# A Two-Helix Minibinder Against the N-Terminal Domain of Major Tropism Determinant

The target is a major tropism determinant N-terminal domain-containing protein.

Target sequence: MSEIKIRRRSRDLPITLSTATASATTIRMEDFAGGVVELGTMSTNATSLQMWGASTDTGPYRRVYKTDGSVADITLAPSTTDGRIYALPDEVFALQFLRVVSATTNSTGTVGIVTLKS

Starting binder, 63 residues: MSEDWEYARRFLRRAERAFEENAPEQFAALGESGREQLRELRRNLRAMREALREQDEEEEEEQ

Every structure and every change in binding described here was computed with a predictive model; nothing was measured in the laboratory.

## The second helix and the target's A24–T26 loop

Step 1 combined A18N + Q37L + L38Y in the starting binder. The variant was predicted to bind worse, so the starting design was kept. In that design, the binder's Q37, on helix 2, used its side chain to hydrogen-bond the backbone of the target's A24 and T26 as well as the side chain of T26. A18, on helix 1, lay against the target's D12, while L38 had no steady contact. The variant's own contacts were not predicted with confidence, so what replaced these is unknown. One likely factor is that leucine's side chain, unlike glutamine's, cannot hydrogen-bond. With three mutations together, that loss cannot be given the whole blame.

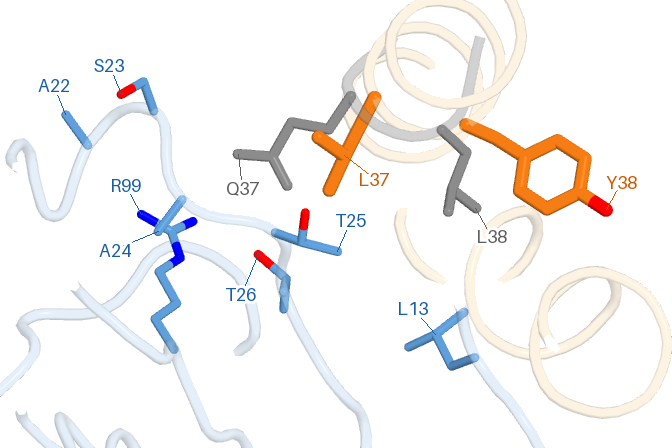
Q37L and L38Y laid onto the earlier design's pose, near target residues A24, T25, T26 and R99; old side chains are gray, new ones orange and the target's residues blue. In every panel, a dashed line is a polar contact in that particular model; the description keeps to bonds found in a majority of the models.

## The first turns of helix 1

Step 2 made a single mutation, A8→D, near the start of helix 1. It was predicted to bind better and became the best design so far. A8 had made no steady contact with the target. D8 hydrogen-bonded the target's T41 and packed against it. Elsewhere, the binder's E40 came to rest on T16 and N44 on G109, while Y7 lost its packing on T41, L12 its contact with V111, and L45 its contact with P14. The probable gain is a polar partner for T41's hydroxyl, where alanine's side chain offered none.

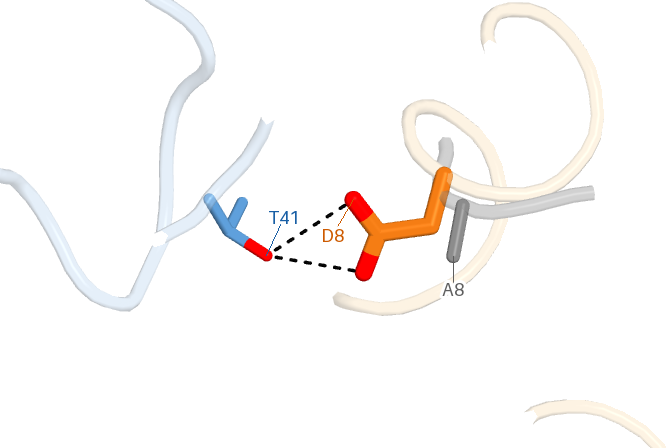
A8D beside target residue T41.

Step 3 combined D8→R + L45→I + D56→A. This variant was predicted to bind about as well as the best design so far, which was left unchanged. R8 only grazed T41, so aspartate's hydrogen bond was gone. On helix 2, I45 kept L45's packing on the target's V111 and added P14; residue 56 touched nothing before or after. The binder also gained a backbone hydrogen bond from G31 to D57, a side-chain hydrogen bond from Q37 to the backbone of A24, and packing of M48 on V111, but E40 and N44 lost their packing on T16 and G109. Gains and losses may have roughly cancelled, though the step cannot show how much each mutation contributed.

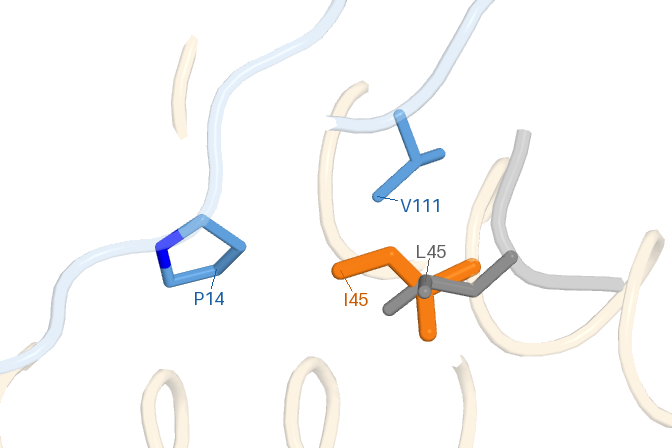
L45I beside target residues P14 and V111.

Step 4 combined D8→S + S33→E + Q55→E and was predicted to bind worse. The best design so far still carried D8. S8 made only slight contact with the target's T41, and positions 33 and 55, both on helix 2, had no steady contact in either version. Serine is polar but shorter than aspartate, which may be why the interaction with T41 faded. Around it, Y7 regained T41, L12 regained V111, and E25 formed a salt bridge with R28. Against that, Q37 lost its hydrogen bond to the backbone of T26, and E40 and N44 both lost their contacts with T16.

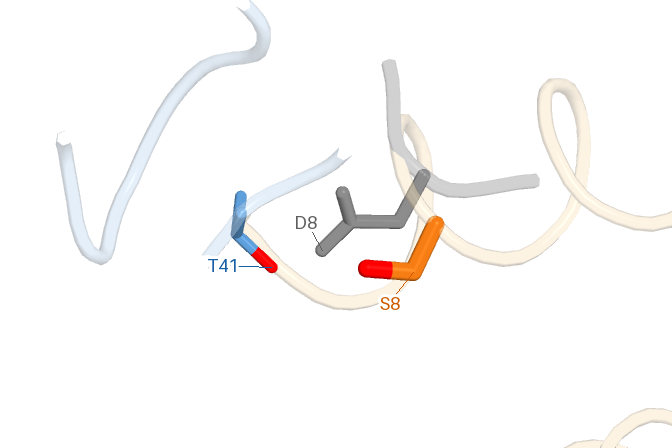
D8S beside target residue T41.

Step 5 combined D8→A + Q37→E + E62→Q. It too was predicted to bind worse, and was not carried forward. A8 had no steady contact, as in the starting binder. E37 kept a hydrogen bond to the side chain of the target's T26 and gained a salt bridge with R99, but lost the hydrogen bond to T26's backbone and the packing on T25. E40 also left T16, and L41 left I15. Residue 62 touched nothing in either form. Alanine cannot replace aspartate's side-chain hydrogen bond to T41, and the new salt bridge at position 37 was apparently not enough to make up for the combined losses.

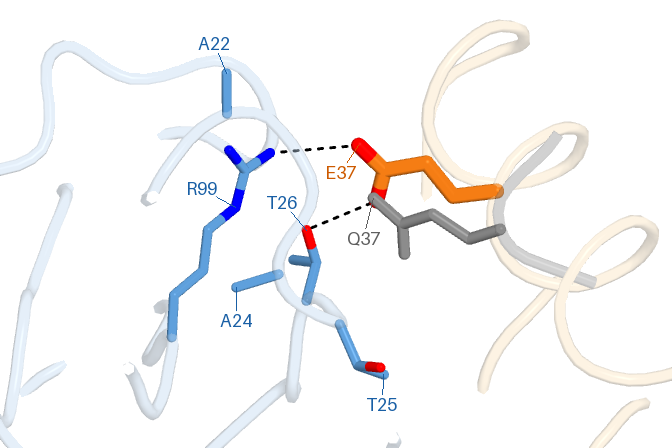
Q37E beside target residues A24, T25, T26 and R99.

## Contacts along both helices

Step 6 combined D8→T + A18→D + Q26→M + Q37→H. The variant was predicted to bind far more weakly, and the best design so far stood. That design had D8 on the target's T41, A18 against D12, Q26 hydrogen-bonded to R11 and packed on L13 and R28, and Q37 bonded to T26 and packed on T25. No reliable set of contacts was predicted for the replacements. Alanine is small, and the bulkier aspartate at position 18 may have crowded the surface at D12. Four mutations came together, so the size of the drop cannot be divided among them.

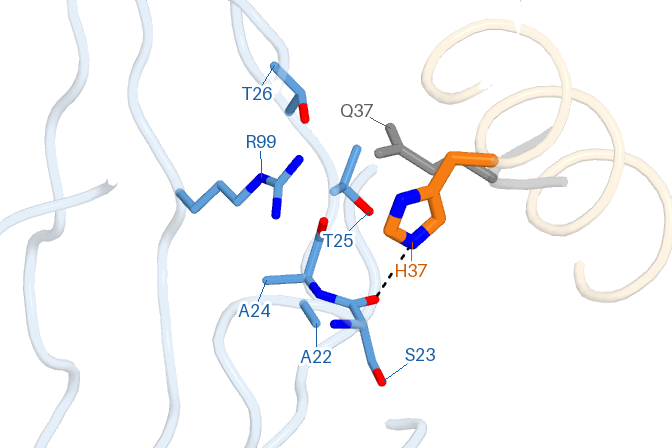
Q37H near target residues A24, T25, T26 and R99.

Step 7 combined Y7→H + A18→R + Q37→H + E40→T, and was again predicted to bind far worse. It was set aside. Before the change, Y7 hydrogen-bonded the target's E38 and packed on G83, A18 lay on D12, Q37 held T25 and T26, and E40 rested on T16. The model gave no dependable placement for the new side chains. Arginine's positive charge might seem suited to the negative D12, but it is much larger than alanine, and its bulk may have outweighed that attraction. Which of the four mutations did most harm remains open.

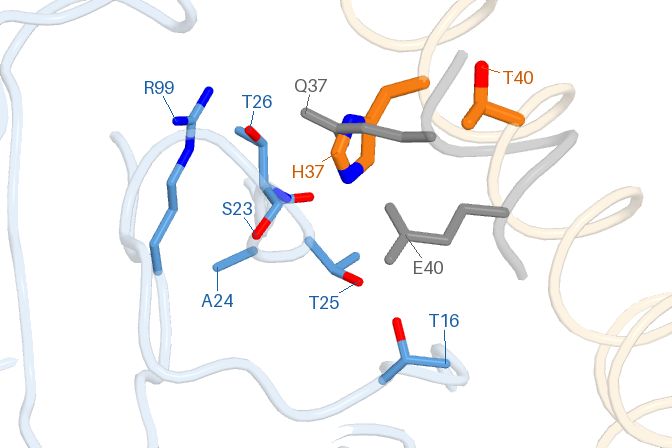
Q37H and E40T near target residues T16, T25, T26 and R99.

Step 8 combined D8→V + F27→P + L45→A. It was predicted to bind far more weakly and was not kept. In the best design so far, D8 hydrogen-bonded the target's T41, F27 packed on T25 near the end of helix 1, and L45 packed on V111. The variant's contacts could not be modelled with confidence. Proline commonly disrupts helices, so F27→P may have disturbed the binder's own fold as well as removing an aromatic ring from T25. The other two mutations also removed useful side chains, and their shares cannot be separated.

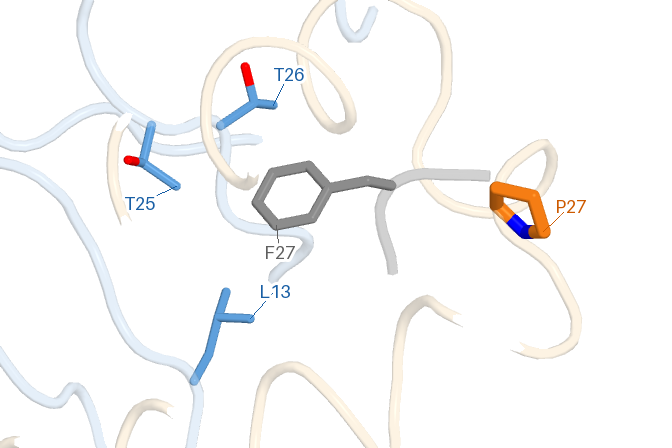
F27P laid onto the earlier design's pose, near target residues L13, T25 and T26.

Step 9 combined A15→D + Q37→E, and the prediction was far worse binding. The best design so far was unchanged. A15, in the middle of helix 1, had packed on the target's I113, while Q37 held T25 and T26. Neither replacement had a trustworthy set of contacts. A charged aspartate is poorly suited to a greasy isoleucine, which may explain part of the drop. Q37→E came with it, so position 15 was not tested alone.

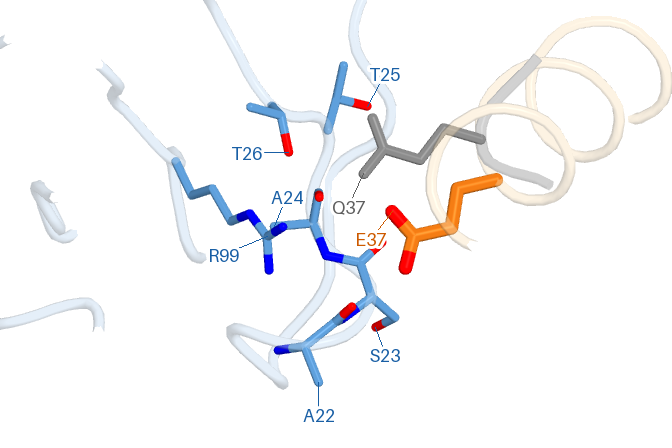
Q37E laid onto the earlier design's pose, near target residues A24, T25, T26 and R99.

## The binder's N-terminal end and the turn between helices

Step 10 combined D4→S + L45→I. It was predicted to bind better, and both mutations were carried forward. D4 had made no steady contact, whereas S4 packed on the target's T81. I45 kept L45's packing on V111. Three side chains also gained polar contacts: D8 hydrogen-bonded the backbone of T41, R14 formed a salt bridge with D12, and Q37 hydrogen-bonded the backbone of A24. Small, polar serine is a reasonable neighbor for threonine, but the pair of mutations shares the predicted gain.

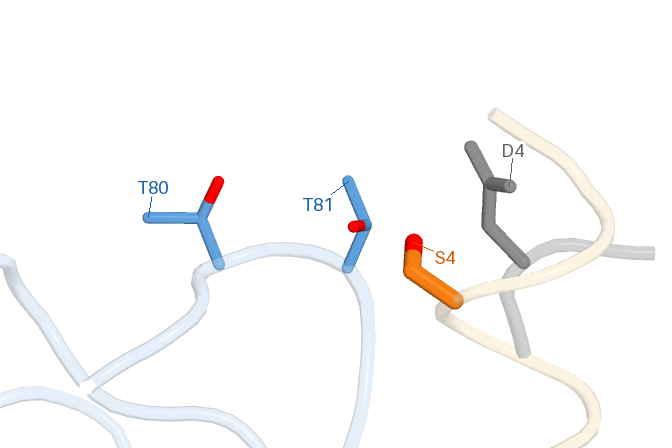
D4S near target residues T80 and T81.

Step 11 combined A29→G + E36→R + E50→R, and was predicted to bind more tightly. It became the best design so far. G29, in the turn between the helices, made only slight contact with the target's R28 and D57; its alanine predecessor had just brushed D57. R36 and R50, on helix 2, had no steady contact, like the glutamates they replaced. The clearest new contact was a hydrogen bond from the backbone of the binder's A28 to R28. Glycine's flexibility may have helped the turn settle there, but the contacts do not fully explain the result.

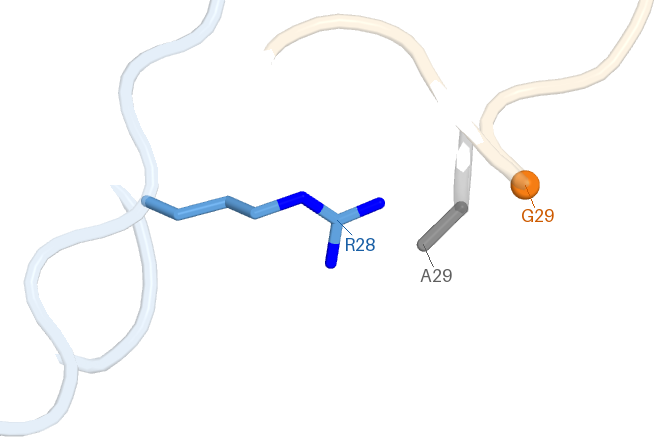
A29G near target residue R28.

## Helix 1 from T41 to L13

Step 12 combined D8→S + R39→E. The variant was predicted to bind far worse, so D8 and R39 stayed. D8 had hydrogen-bonded both the side chain and the backbone of the target's T41, and S8 made only marginal contact. R39 had no steady contact, nor did E39. The shorter serine probably could not replace aspartate's interactions. R14 also lost its salt bridge with D12 and its hydrogen bond to T115, and F27 left T25. New contacts from L12 to V111 and from E25 to R11 and R28 did not offset the predicted loss.

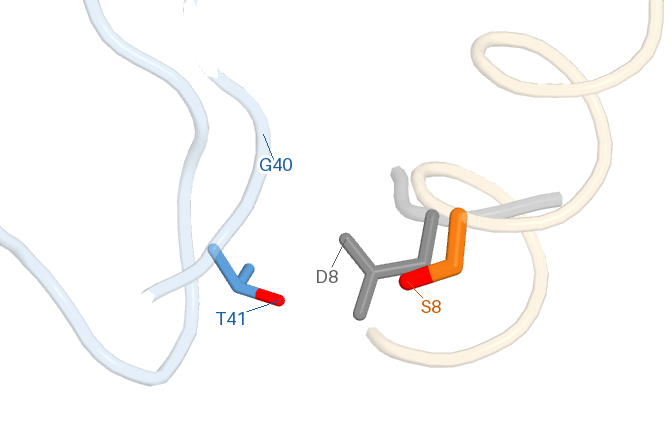
D8S near target residues G40 and T41.

Step 13 combined D8→K + Q26→V and was predicted to bind worse. Neither mutation was retained. K8 still packed on the target's T41, but aspartate's hydrogen bonds to it were gone. V26 still packed on L13, yet Q26's side-chain hydrogen bond to the backbone of P14 had disappeared, as valine's side chain cannot form one. The backbone hydrogen bond from A28 to R28 was lost too. These lost polar contacts offer a plausible joint explanation.

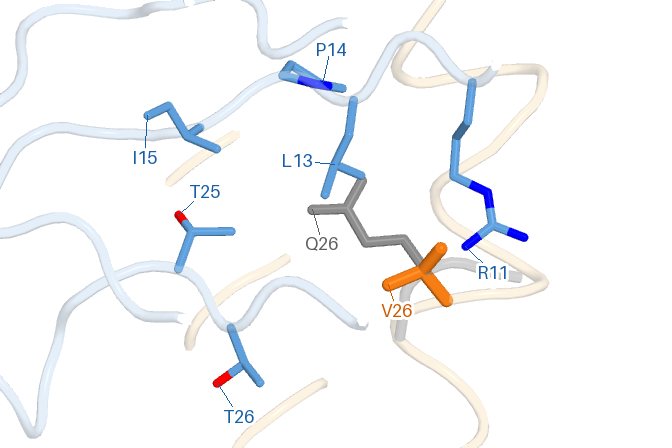
Q26V near target residues R11, L13, P14 and T25.

Step 14 combined E25→D + Q26→M + E40→Q. It was predicted to bind better and replaced the best design so far. D25 kept E25's salt bridge with the target's R11. M26 gave up glutamine's hydrogen bond to the backbone of P14 but packed on both L13 and P14, and N22 joined it on L13. Q40 touched T16 only lightly, where E40 had packed on it, and R14 lost its hydrogen bond to T115. Methionine's long, greasy side chain suits L13 and P14, a likely but unisolated source of the gain.

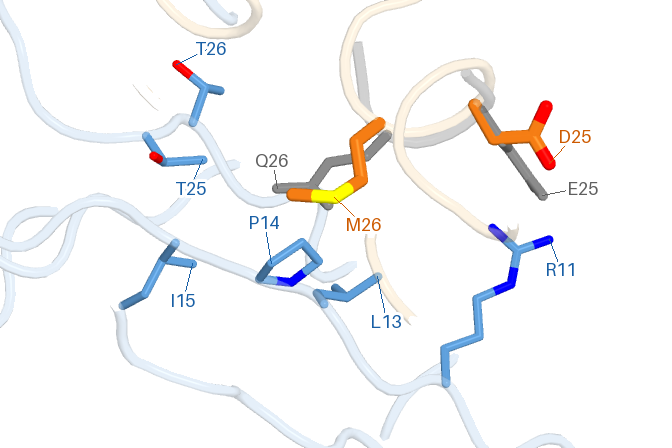
Q26M and E25D near target residues R11, L13, P14 and T25.

## The greasy face of helix 2

Step 15 made one mutation, L41→V, in the middle of helix 2. It was predicted to bind far worse, and L41 was kept. V41 still packed on the target's P14 and I15, and even reached T25. Other contacts shifted: R14 lost its salt bridge with D12, N22 left L13 and F27 left T25, while L12 gained V111, L30 gained F97, and the backbone of G31 hydrogen-bonded D57. Valine is smaller than leucine and may have filled the space less well, but the local contacts alone do not account for so large a drop.

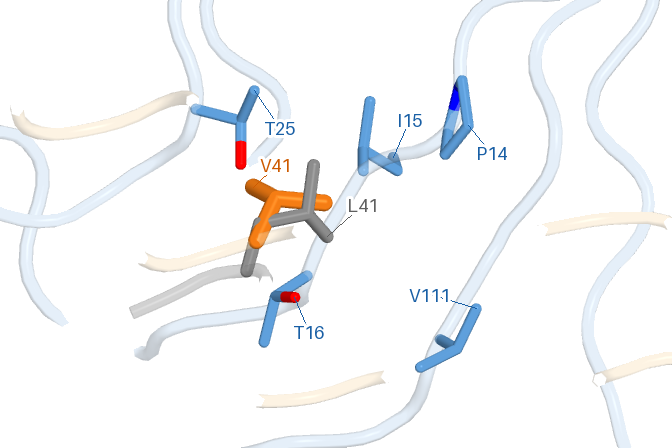
L41V near target residues P14, I15, T25 and V111.

Step 16 combined W5→L + M48→L + L52→V + D56→A, and was predicted to bind better. All four mutations entered the best design so far. On helix 2, L48 kept M48's packing on the target's V111. V52 packed on M42, which L52 had not steadily touched, and neighboring A51 met M42 as well. Positions 5 and 56 had no steady contact before or after. The added greasy contact with M42 is a reasonable explanation, though the step does not isolate it.

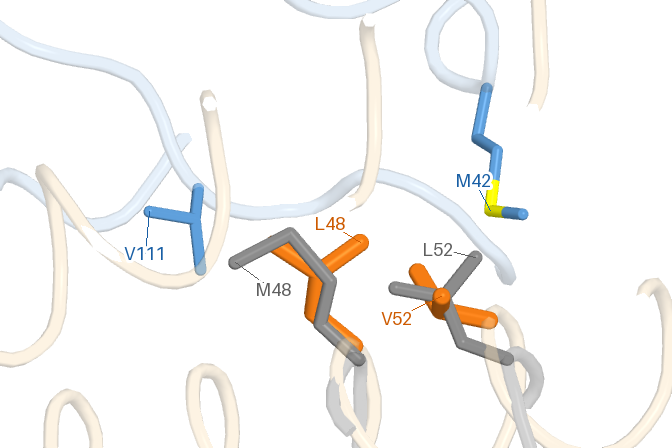
M48L and L52V near target residues M42 and V111.

Step 17 combined S33→E + L41→V + E54→A. It was predicted to bind worse, and the best design so far remained in place. V41 again kept the packing on the target's P14 and I15. E33 made faint contact with A22 and R99, where S33 had brushed only R99, and residue 54 touched nothing in either form. Y7 gained packing on E38, but D25 lost a backbone hydrogen bond to R28, and A51 left M42. Valine's smaller size may again have mattered, although here it was one of three mutations.

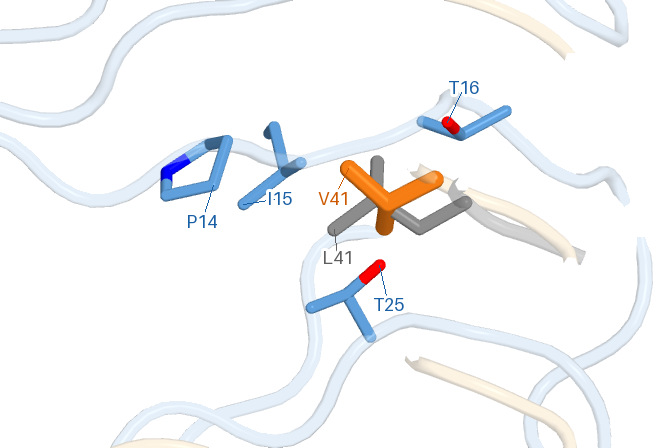
L41V near target residues P14, I15, T16 and T25.

Step 18 combined S33→A + Q37→R and was predicted to bind more weakly. S33 and Q37 were therefore retained. R37's side chain hydrogen-bonded the backbone of the target's A22 and packed on S23, replacing Q37's contacts with A24, T25 and T26. A33 lost the slight touch on R99. N44 gained packing on G109, but S4 left T41, D8 lost its hydrogen bond to T41's backbone, and F27 left T25. Arginine is longer than glutamine and probably could not make the same compact set of contacts.

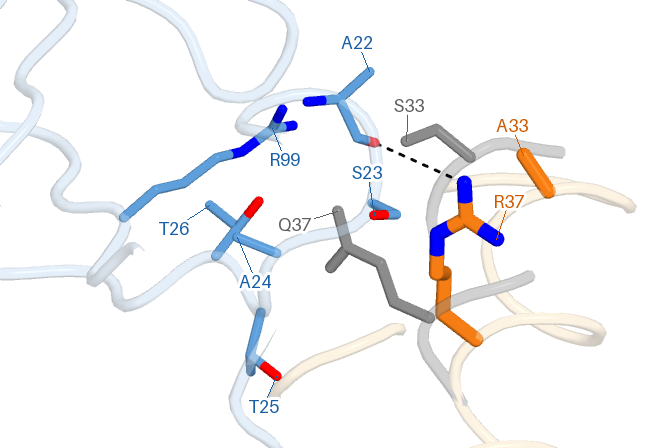
Q37R and S33A near target residues A22, S23, A24, T25, T26 and R99.

## The resulting interface

The overall best was the design from step 16, predicted to bind far better than the starting binder.

Final binder: MSESLEYDRRFLRRAERAFEENAPDMFAGLGESGRRQLRQLRRNIRALRRAVREQAEEEEEEQ

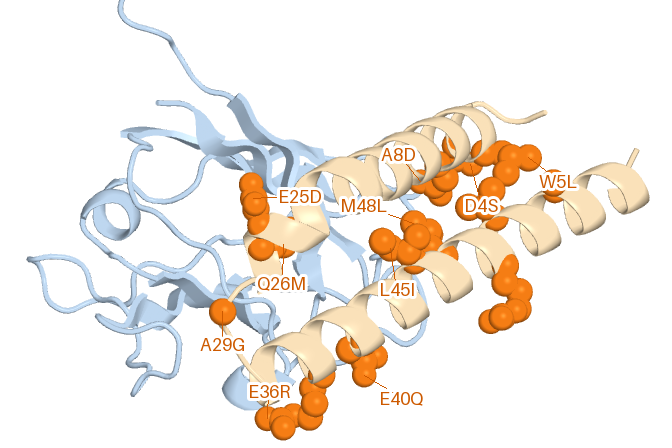
The whole final complex, with the target pale blue, the binder pale orange and the side chains that differ from the start shown as orange spheres.

## What this target wants from a binder

For the target's T41, the predictions favor aspartate at binder position 8. Alanine→aspartate was predicted to help on its own. Arginine there came out about even in a mixed step, while serine, alanine, threonine, valine and lysine all appeared in weaker variants, always with other mutations.

For the A24–T26 loop, they favor glutamine at position 37, whose side chain hydrogen-bonds the target's backbone and T26. Leucine, glutamate, histidine and arginine all accompanied predicted losses, though never alone. A new salt bridge or hydrogen bond nearby did not rescue those variants.

Along the greasy strip of P14, I15 and V111, position 41 favors leucine: valine alone was predicted to be far worse, and it also featured in a second weaker variant. Position 45 accepts leucine or isoleucine, and position 48 methionine or leucine. Methionine at 26 suits L13 and P14, and valine at 52 can reach M42, but both gains came in combinations, and methionine at 26 also appeared in one much weaker variant.

Small alanines seem best kept at 15, against I113, and at 18, against D12; larger polar or charged replacements accompanied predicted losses. The unchanged R14 paired with the acidic D12 and E38, Y7 hydrogen-bonded E38, and acidic residue 25 paired with R11. The predictions give reason to avoid proline at 27, trimmed side chains in the greasy strip, and any swap that trades several modest contacts for one new one.